A nanobody against the helix and strand surface of HypA

A surface where a helix lies beside a β-strand poses a mixed chemical problem. Its nonpolar side chains favor burial, while its charged groups and backbone need polar partners if they are to give up water. Such was the site on the hydrogenase maturation factor HypA from Thermanaeromonas toyohensis. The structures and binding effects described here came from a structure prediction model, so they are informed guesses rather than measurements.

Target sequence: MHELSLMQSVINLVEEKAKAYGLVKVTKIKLVVGKMTMAFPEALEMAFSALSRGTVAQSAKLEIEQREVRLRCPNCELEFVPELPYFTCLRCGHVAYQFIQGRELYLEYFEGEGEG

Starting nanobody: QVQLVESGGGLVQAGGSLRLSCAASGRTLSTYNMGWFRQAPGKEREFVAAISSIDGDTYYADSVKGRFTISRDNAKNTVYLQMNSLKPEDTAVYYCAADESEILPLPSENLYDYWGQGTQVTVSS

Predicted starting complex, target first:
């Protein structure tokens, strides 16, 4: 499942860095996810609940910022939010391929506590 | 392991341009998330730009958006930072960084494992 694989990568990174920094508990994880990744927040949260058990991130708050798809028309250069699944320019009808946003996939930060 | 060497820094007048290079050896850059960070004297290191290993998407700090462009040339195993419309506030040591994670760790410098030695950029008024 796409969201399980993504969340495993997040948990792996967080575990590795938490260990390196001496954190005993991760309290917050912030992801930024564009809609074109097809990684849905509800499924990411379910994957997190399952995969974080027994890890330093077990009780962390998962915060997901989902970003809307924005395109630029190659014909008239209009920047627009498409009516998915259609990628046609809202002004001129040309098919748009240039993403301004909506393909993001990154860990923005995580927070944790060291000893005590 | 991967070794990173920055080059292309120097003295430039405000409004000018510079292109920084980060040449990698030991491993191909295509498997790494790559970032540029900078540190002005007496300040903390700050994120400048990053390029994802997974999809090649690029990300920029607000202070440089529209002026700087990160790019990757896999044939030369090199990452570039094109800096246009330079300002005195851009004066800093610029560092190239690499991370092998399957998700981009942006803008957290502490999440990047490999660092170059840095190259000085000085923008005069």

Residues are numbered sequentially along each chain, with no antibody numbering scheme. Each variant was made from the best design so far, called the parent.

The first replacement was Leu104Lys in the binder's CDR3. The starting nanobody could not be placed reliably on HypA, so the leucine had no assignable contacts. Predicted binding dropped. The variant was no easier to place, leaving no structural explanation, and leucine stayed.

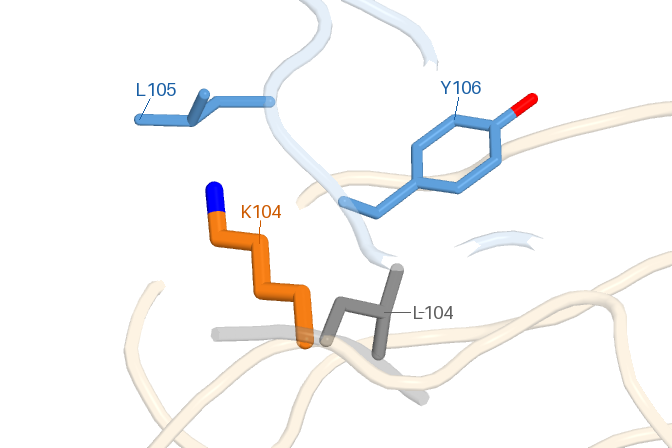
Leu104Lys beside target Leu105 and Tyr106, with the old side chain gray, the new one orange and target residues blue. Only one of the repeated predictions is pictured each time, with dashes for its possible hydrogen bonds; the discussion ignores those that don't recur across predictions.

Asp57Tyr changed a CDR2 residue whose contacts were likewise unknown. This variant outperformed the parent in the prediction and took its place. The complex was now well defined, with the tyrosine lying against target Arg103 and hydrogen bonding to it. An aromatic ring offers arginine a broad surface while the hydroxyl supplies a polar partner, which may have helped settle the binder.

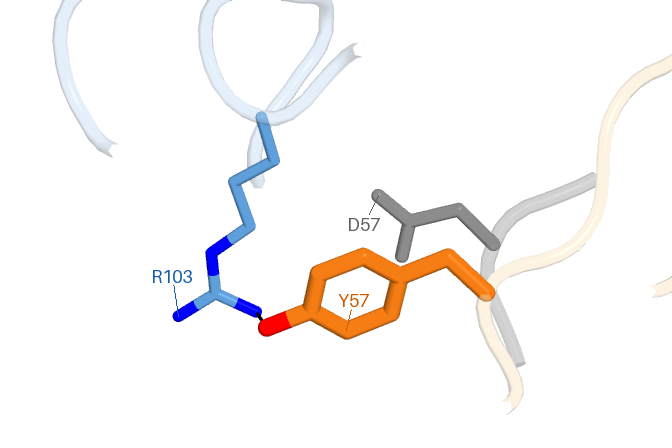
Asp57Tyr with target Arg103.

Leu111Pro altered a CDR3 residue that touched target Lys17 and Phe110 and hydrogen bonded to Lys17 through its backbone. The replacement strongly disfavored predicted binding, and the model lost confidence in the complex. Proline restricts the backbone and lacks leucine's reach, either of which could have disturbed this contact between the target's helix and strand.

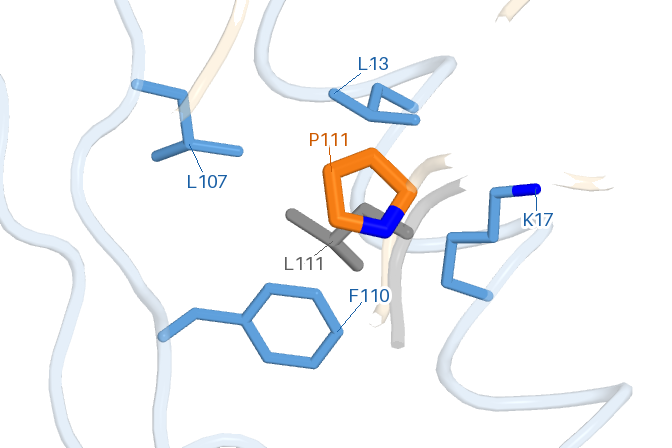
Leu111Pro laid onto the parent's pose, with target Leu13, Lys17, Leu107 and Phe110.

Leu111Tyr put an aromatic ring in place of the same leucine, against target Lys17 and Phe110. Computed binding fell, though less steeply than with proline, and the placement was again uncertain. Tyrosine may have been too long and rigid for a space that suited a branched aliphatic side chain, and Leu111 was retained.

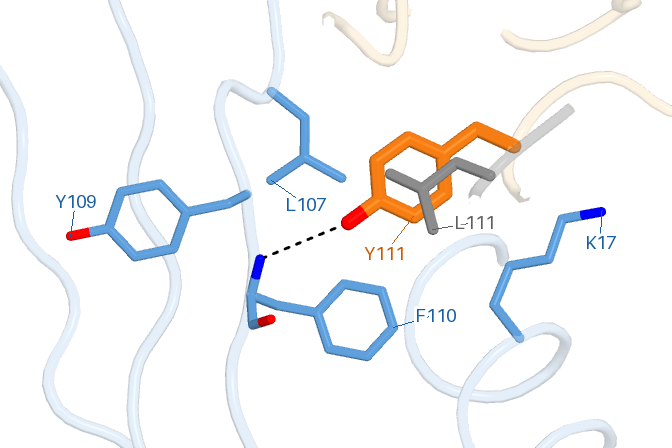
Leu111Tyr with target Lys17, Leu107, Tyr109 and Phe110.

Ile103Asp changed the CDR3 residue resting against Ser9, Val10 and Leu13 of the target helix and Tyr106 of its strand. The variant was predicted to underperform the parent by a wide margin, and no dependable binding mode remained. This patch is largely nonpolar, so a carboxylate would presumably shed its water with little compensation.

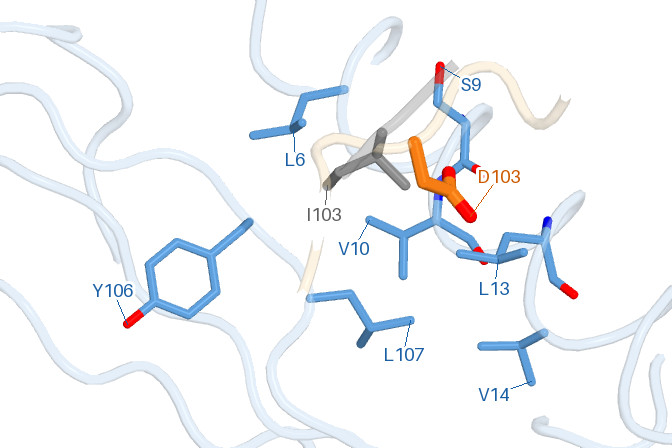
Ile103Asp laid onto the parent's pose, with target Ser9, Val10, Leu13 and Tyr106.

Leu106Ile moved the branch point of a CDR3 residue that leaned on target Tyr106 and hydrogen bonded, backbone to backbone, with target Leu107. The replacement favored predicted binding and was carried forward. Isoleucine kept both interactions, and binder Ile103 additionally reached target Leu105. Branching at the β-carbon suits an extended backbone, so isoleucine may have steadied the loop along the target strand.

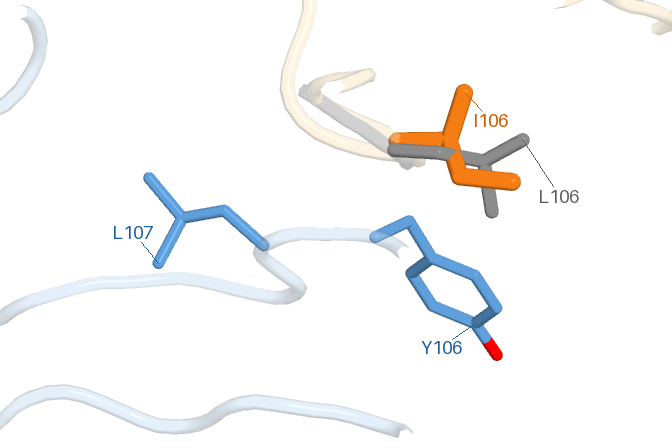
Leu106Ile with target Tyr106 and Leu107.

Tyr57Glu replaced the CDR2 ring that lay against target Arg103 and hydrogen bonded to it. Predicted binding dropped sharply, and the parent stood. The glutamate still touched Arg103 and now formed a salt bridge with it, while binder Ile103 lost contact with target Ser9 and Leu105. These changes did not clearly explain so large a fall, but an attractive charge pair was evidently not enough in this parent.

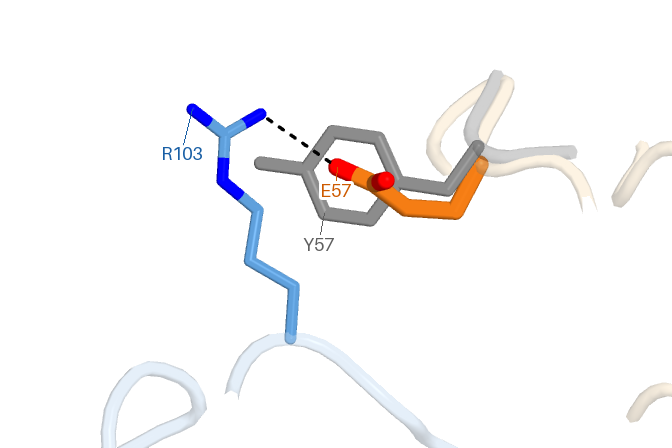
Tyr57Glu with target Arg103.

Ser108His enlarged a CDR3 residue that hydrogen bonded to the backbone of target Glu108. The variant fell far short of the parent in predicted binding, and its position on HypA became uncertain. A small hydroxyl can approach a strand closely, whereas an imidazole probably could not make the same bond without crowding.

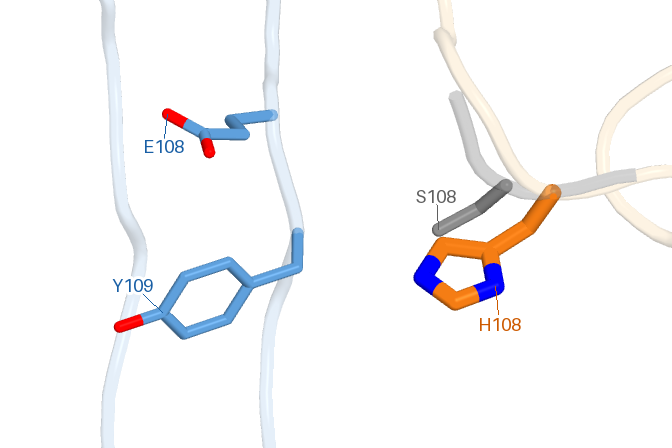
Ser108His with target Glu108 and Tyr109.

Ser101Asn, Ile106Val and Asn110Ser were made together in CDR3. In the parent, Ser101 touched target Leu13, Ile106 lay along target Tyr106 and Leu107, and Asn110 rested on target Tyr21 and hydrogen bonded to it through the backbone. The set strongly disfavored modelled binding and left no reliable complex. Shortening two contacting side chains while enlarging another may have spoiled the fit, but no single replacement could be blamed.

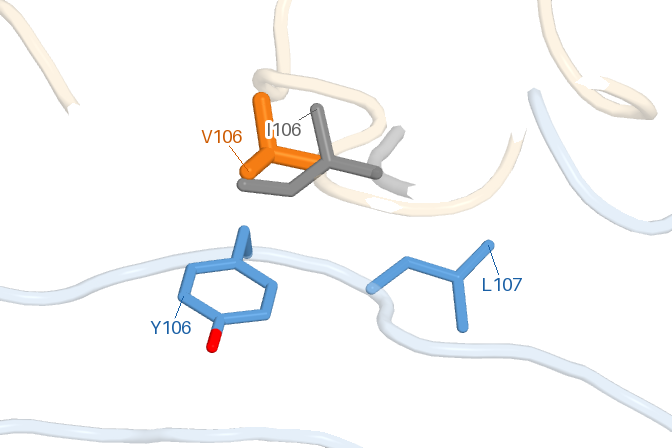
Ile106Val, one replacement of this set, with target Tyr106 and Leu107.

Pro107Ile changed a CDR3 residue that sat against target Glu108. Predicted binding fell steeply, and the model could no longer settle on an orientation. The proline ring may have mattered for holding the loop in shape between binder Ile106 and Ser108, both of which bonded to the target backbone.

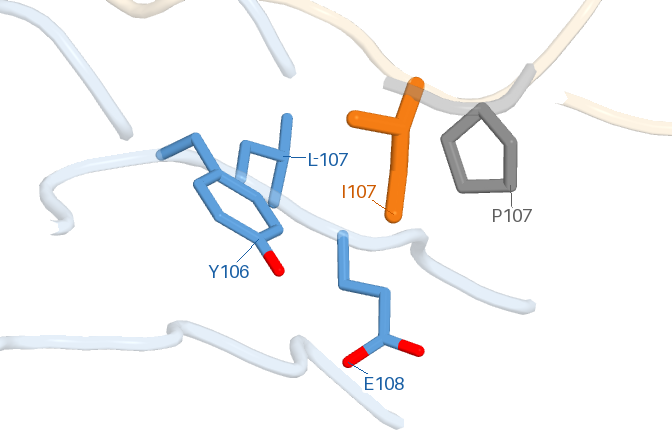
Pro107Ile with target Tyr106, Leu107 and Glu108.

Leu104Ile altered another CDR3 residue that touched target Tyr106 and shared a backbone hydrogen bond with target Leu107. The variant was predicted to perform about like the parent and was not adopted. Isoleucine preserved both interactions. Binder Tyr57 gained contact with target Glu104, while binder Ile103 lost target Ser9 and Leu105. Either aliphatic isomer apparently served here.

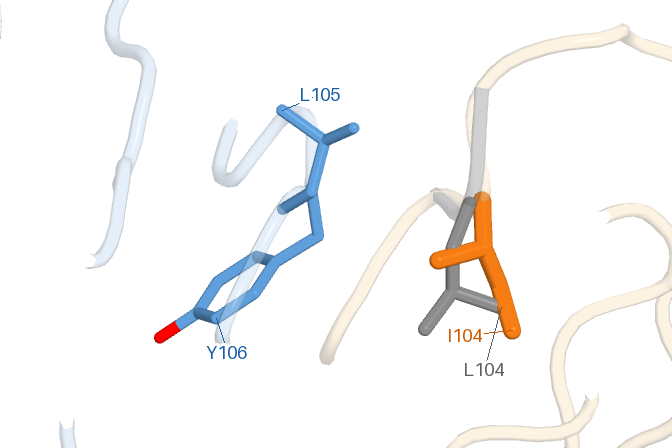
Leu104Ile with target Leu105 and Tyr106.

Ile103Arg put a long cation where the binder's isoleucine met target Ser9, Val10, Leu13, Leu105 and Tyr106. It heavily disfavored computed binding and gave no trustworthy placement. With aspartate also faring badly, the likely lesson was that this patch preferred a compact hydrophobe to a charge of either sign.

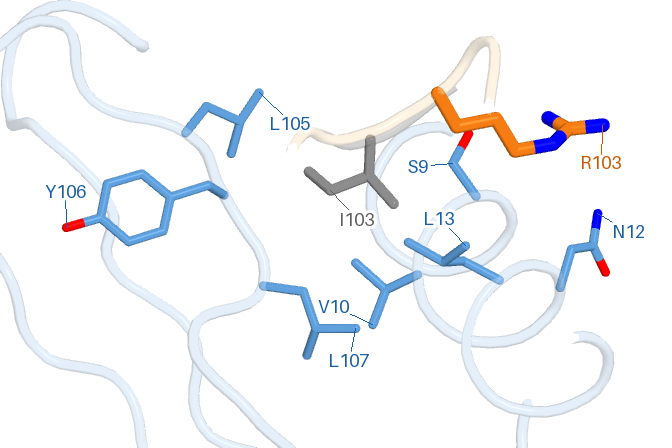
Ile103Arg with target Ser9, Val10, Leu13, Leu105 and Tyr106.

Glu102Pro, Ile106Tyr and Leu111Val came as one CDR3 variant. Glu102 had hydrogen bonded to target Ser9, Ile106 had lain along target Tyr106 and Leu107, and Leu111 had touched target Lys17 and bonded to it through the backbone. Predicted binding dropped far below the parent's, and the complex became ill defined. A lost polar side chain, added bulk at the strand and a shorter hydrophobe were all plausible but inseparable causes.

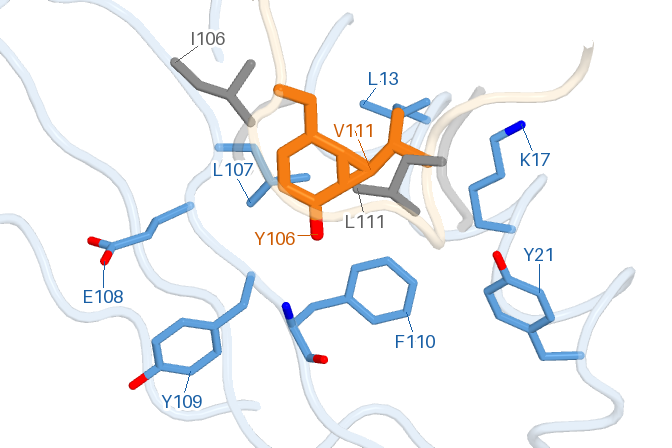
Ile106Tyr and Leu111Val with target Lys17, Leu107, Glu108 and Phe110.

Tyr57Asp, Ile106Arg and Leu111Ala together changed the binder's contacts with target Arg103, with the strand at Tyr106 and Leu107, and with Lys17, respectively. The variant greatly underperformed the parent in the prediction and could not be placed with confidence. Each replacement gave up a ring or a branched hydrophobe, so lost packing was a reasonable guess, though the individual costs were unknown.

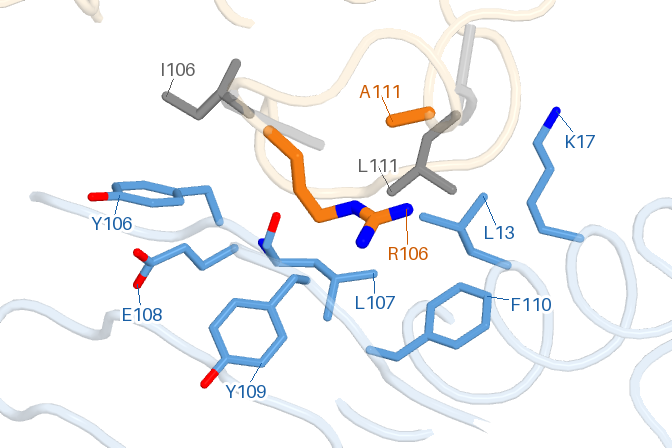
Ile106Arg and Leu111Ala laid onto the parent's pose, with target Lys17, Tyr106, Leu107 and Phe110.

Tyr57Glu, Asp99Asn and Leu104Ile were then combined. Tyr57 had engaged target Arg103, Asp99 in CDR3 had made no persistent target contact, and Leu104 had lain along target Tyr106 and Leu107. The combination strongly favored predicted binding and became the parent. Glu57 rested against Arg103 in a salt bridge, Asn99 just grazed target Leu13 and Lys17, and Ile104 kept the strand interactions.

On their own, Tyr57Glu had been very unfavorable and Leu104Ile roughly neutral. Removing the charge at binder position 99 may have eased the loop's approach to the helix, but Asp99Asn was never tested alone and its light contacts explained little. The gain could be credited only to the combination.

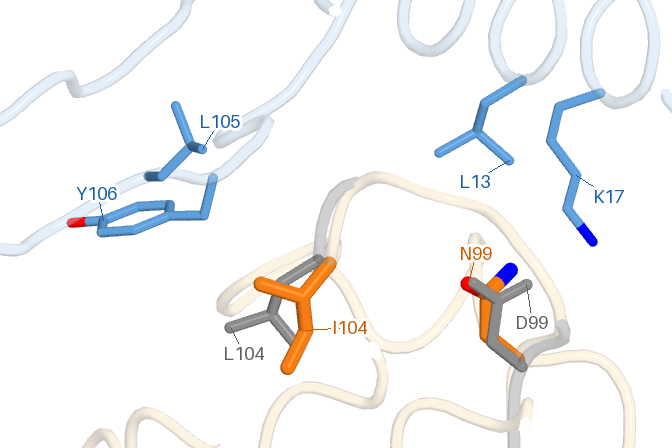
Leu104Ile and Asp99Asn with target Leu13, Lys17, Leu105 and Tyr106.

Tyr59Phe, Ile104Leu and Leu111Gln were applied to this parent. Tyr59 in CDR2 had touched target Glu104 and Tyr106 and hydrogen bonded to the backbone of target Leu105. Ile104 had lain along the strand, and Leu111 had nestled against target Lys17, Leu107 and Phe110. Predicted binding fell sharply, the placement became unreliable, and the parent was kept. Losing the tyrosine hydroxyl and putting an amide on a nonpolar patch were plausible costs, though none of the replacements was isolated in this parent.

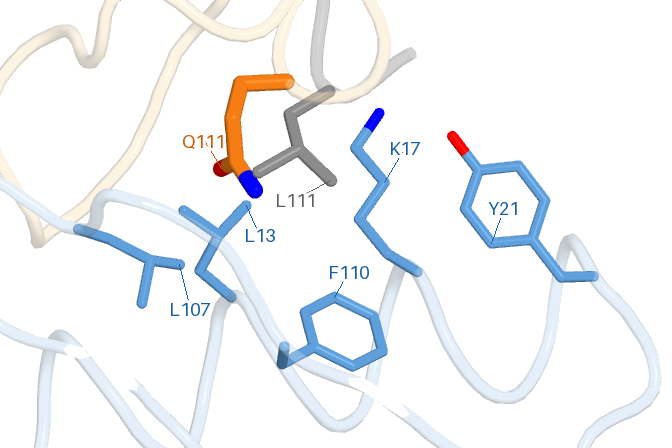
Leu111Gln laid onto the parent's pose, with target Lys17, Tyr21, Leu107 and Phe110.

The best design overall carried Asp57Glu, Asp99Asn, Leu104Ile and Leu106Ile relative to the start. Its interface was modelled with confidence, and its predicted binding was far better than that of the starting nanobody.

Final nanobody: QVQLVESGGGLVQAGGSLRLSCAASGRTLSTYNMGWFRQAPGKEREFVAAISSIDGETYYADSVKGRFTISRDNAKNTVYLQMNSLKPEDTAVYYCAANESEIIPIPSENLYDYWGQGTQVTVSS

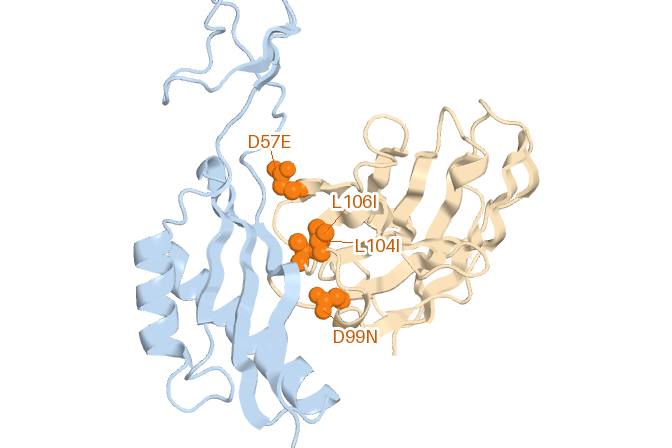
The final complex, with the target pale blue, the binder pale orange and side chains that differ from the start as orange spheres.

The predictions favor a CDR3 that pairs with the target strand while covering the neighboring helix with aliphatic side chains. Binder positions 104 and 106 carry the pairing, with backbone bonds to target Leu107 and side chains against target Tyr106. Isoleucine is preferred at 106, and the best design has it at 104 too. Binder Ile103 covers target Val10, Leu13 and Tyr106, and binder Leu111 fits against target Lys17, Leu107 and Phe110. Between them, the model favors proline at binder 107 and a small hydroxyl at 108 to meet the backbone of target Glu108.

Polar contacts complete the modelled interface. Binder Tyr59 bonds to the backbone of target Leu105, binder Glu102 to target Ser9, and the backbone of binder Asn110 to target Tyr21. Binder Asp113 pairs with target Lys17, although it also lies near the like charge of target Glu16. Target Arg103 accepts tyrosine at binder 57, with glutamate favored only in the company of Asn99 and Ile104. The predictions argue against charge at binder 103, proline or tyrosine at 111, bulk at 108, giving up Pro107, and trusting a new salt bridge without regard to the rest of the interface.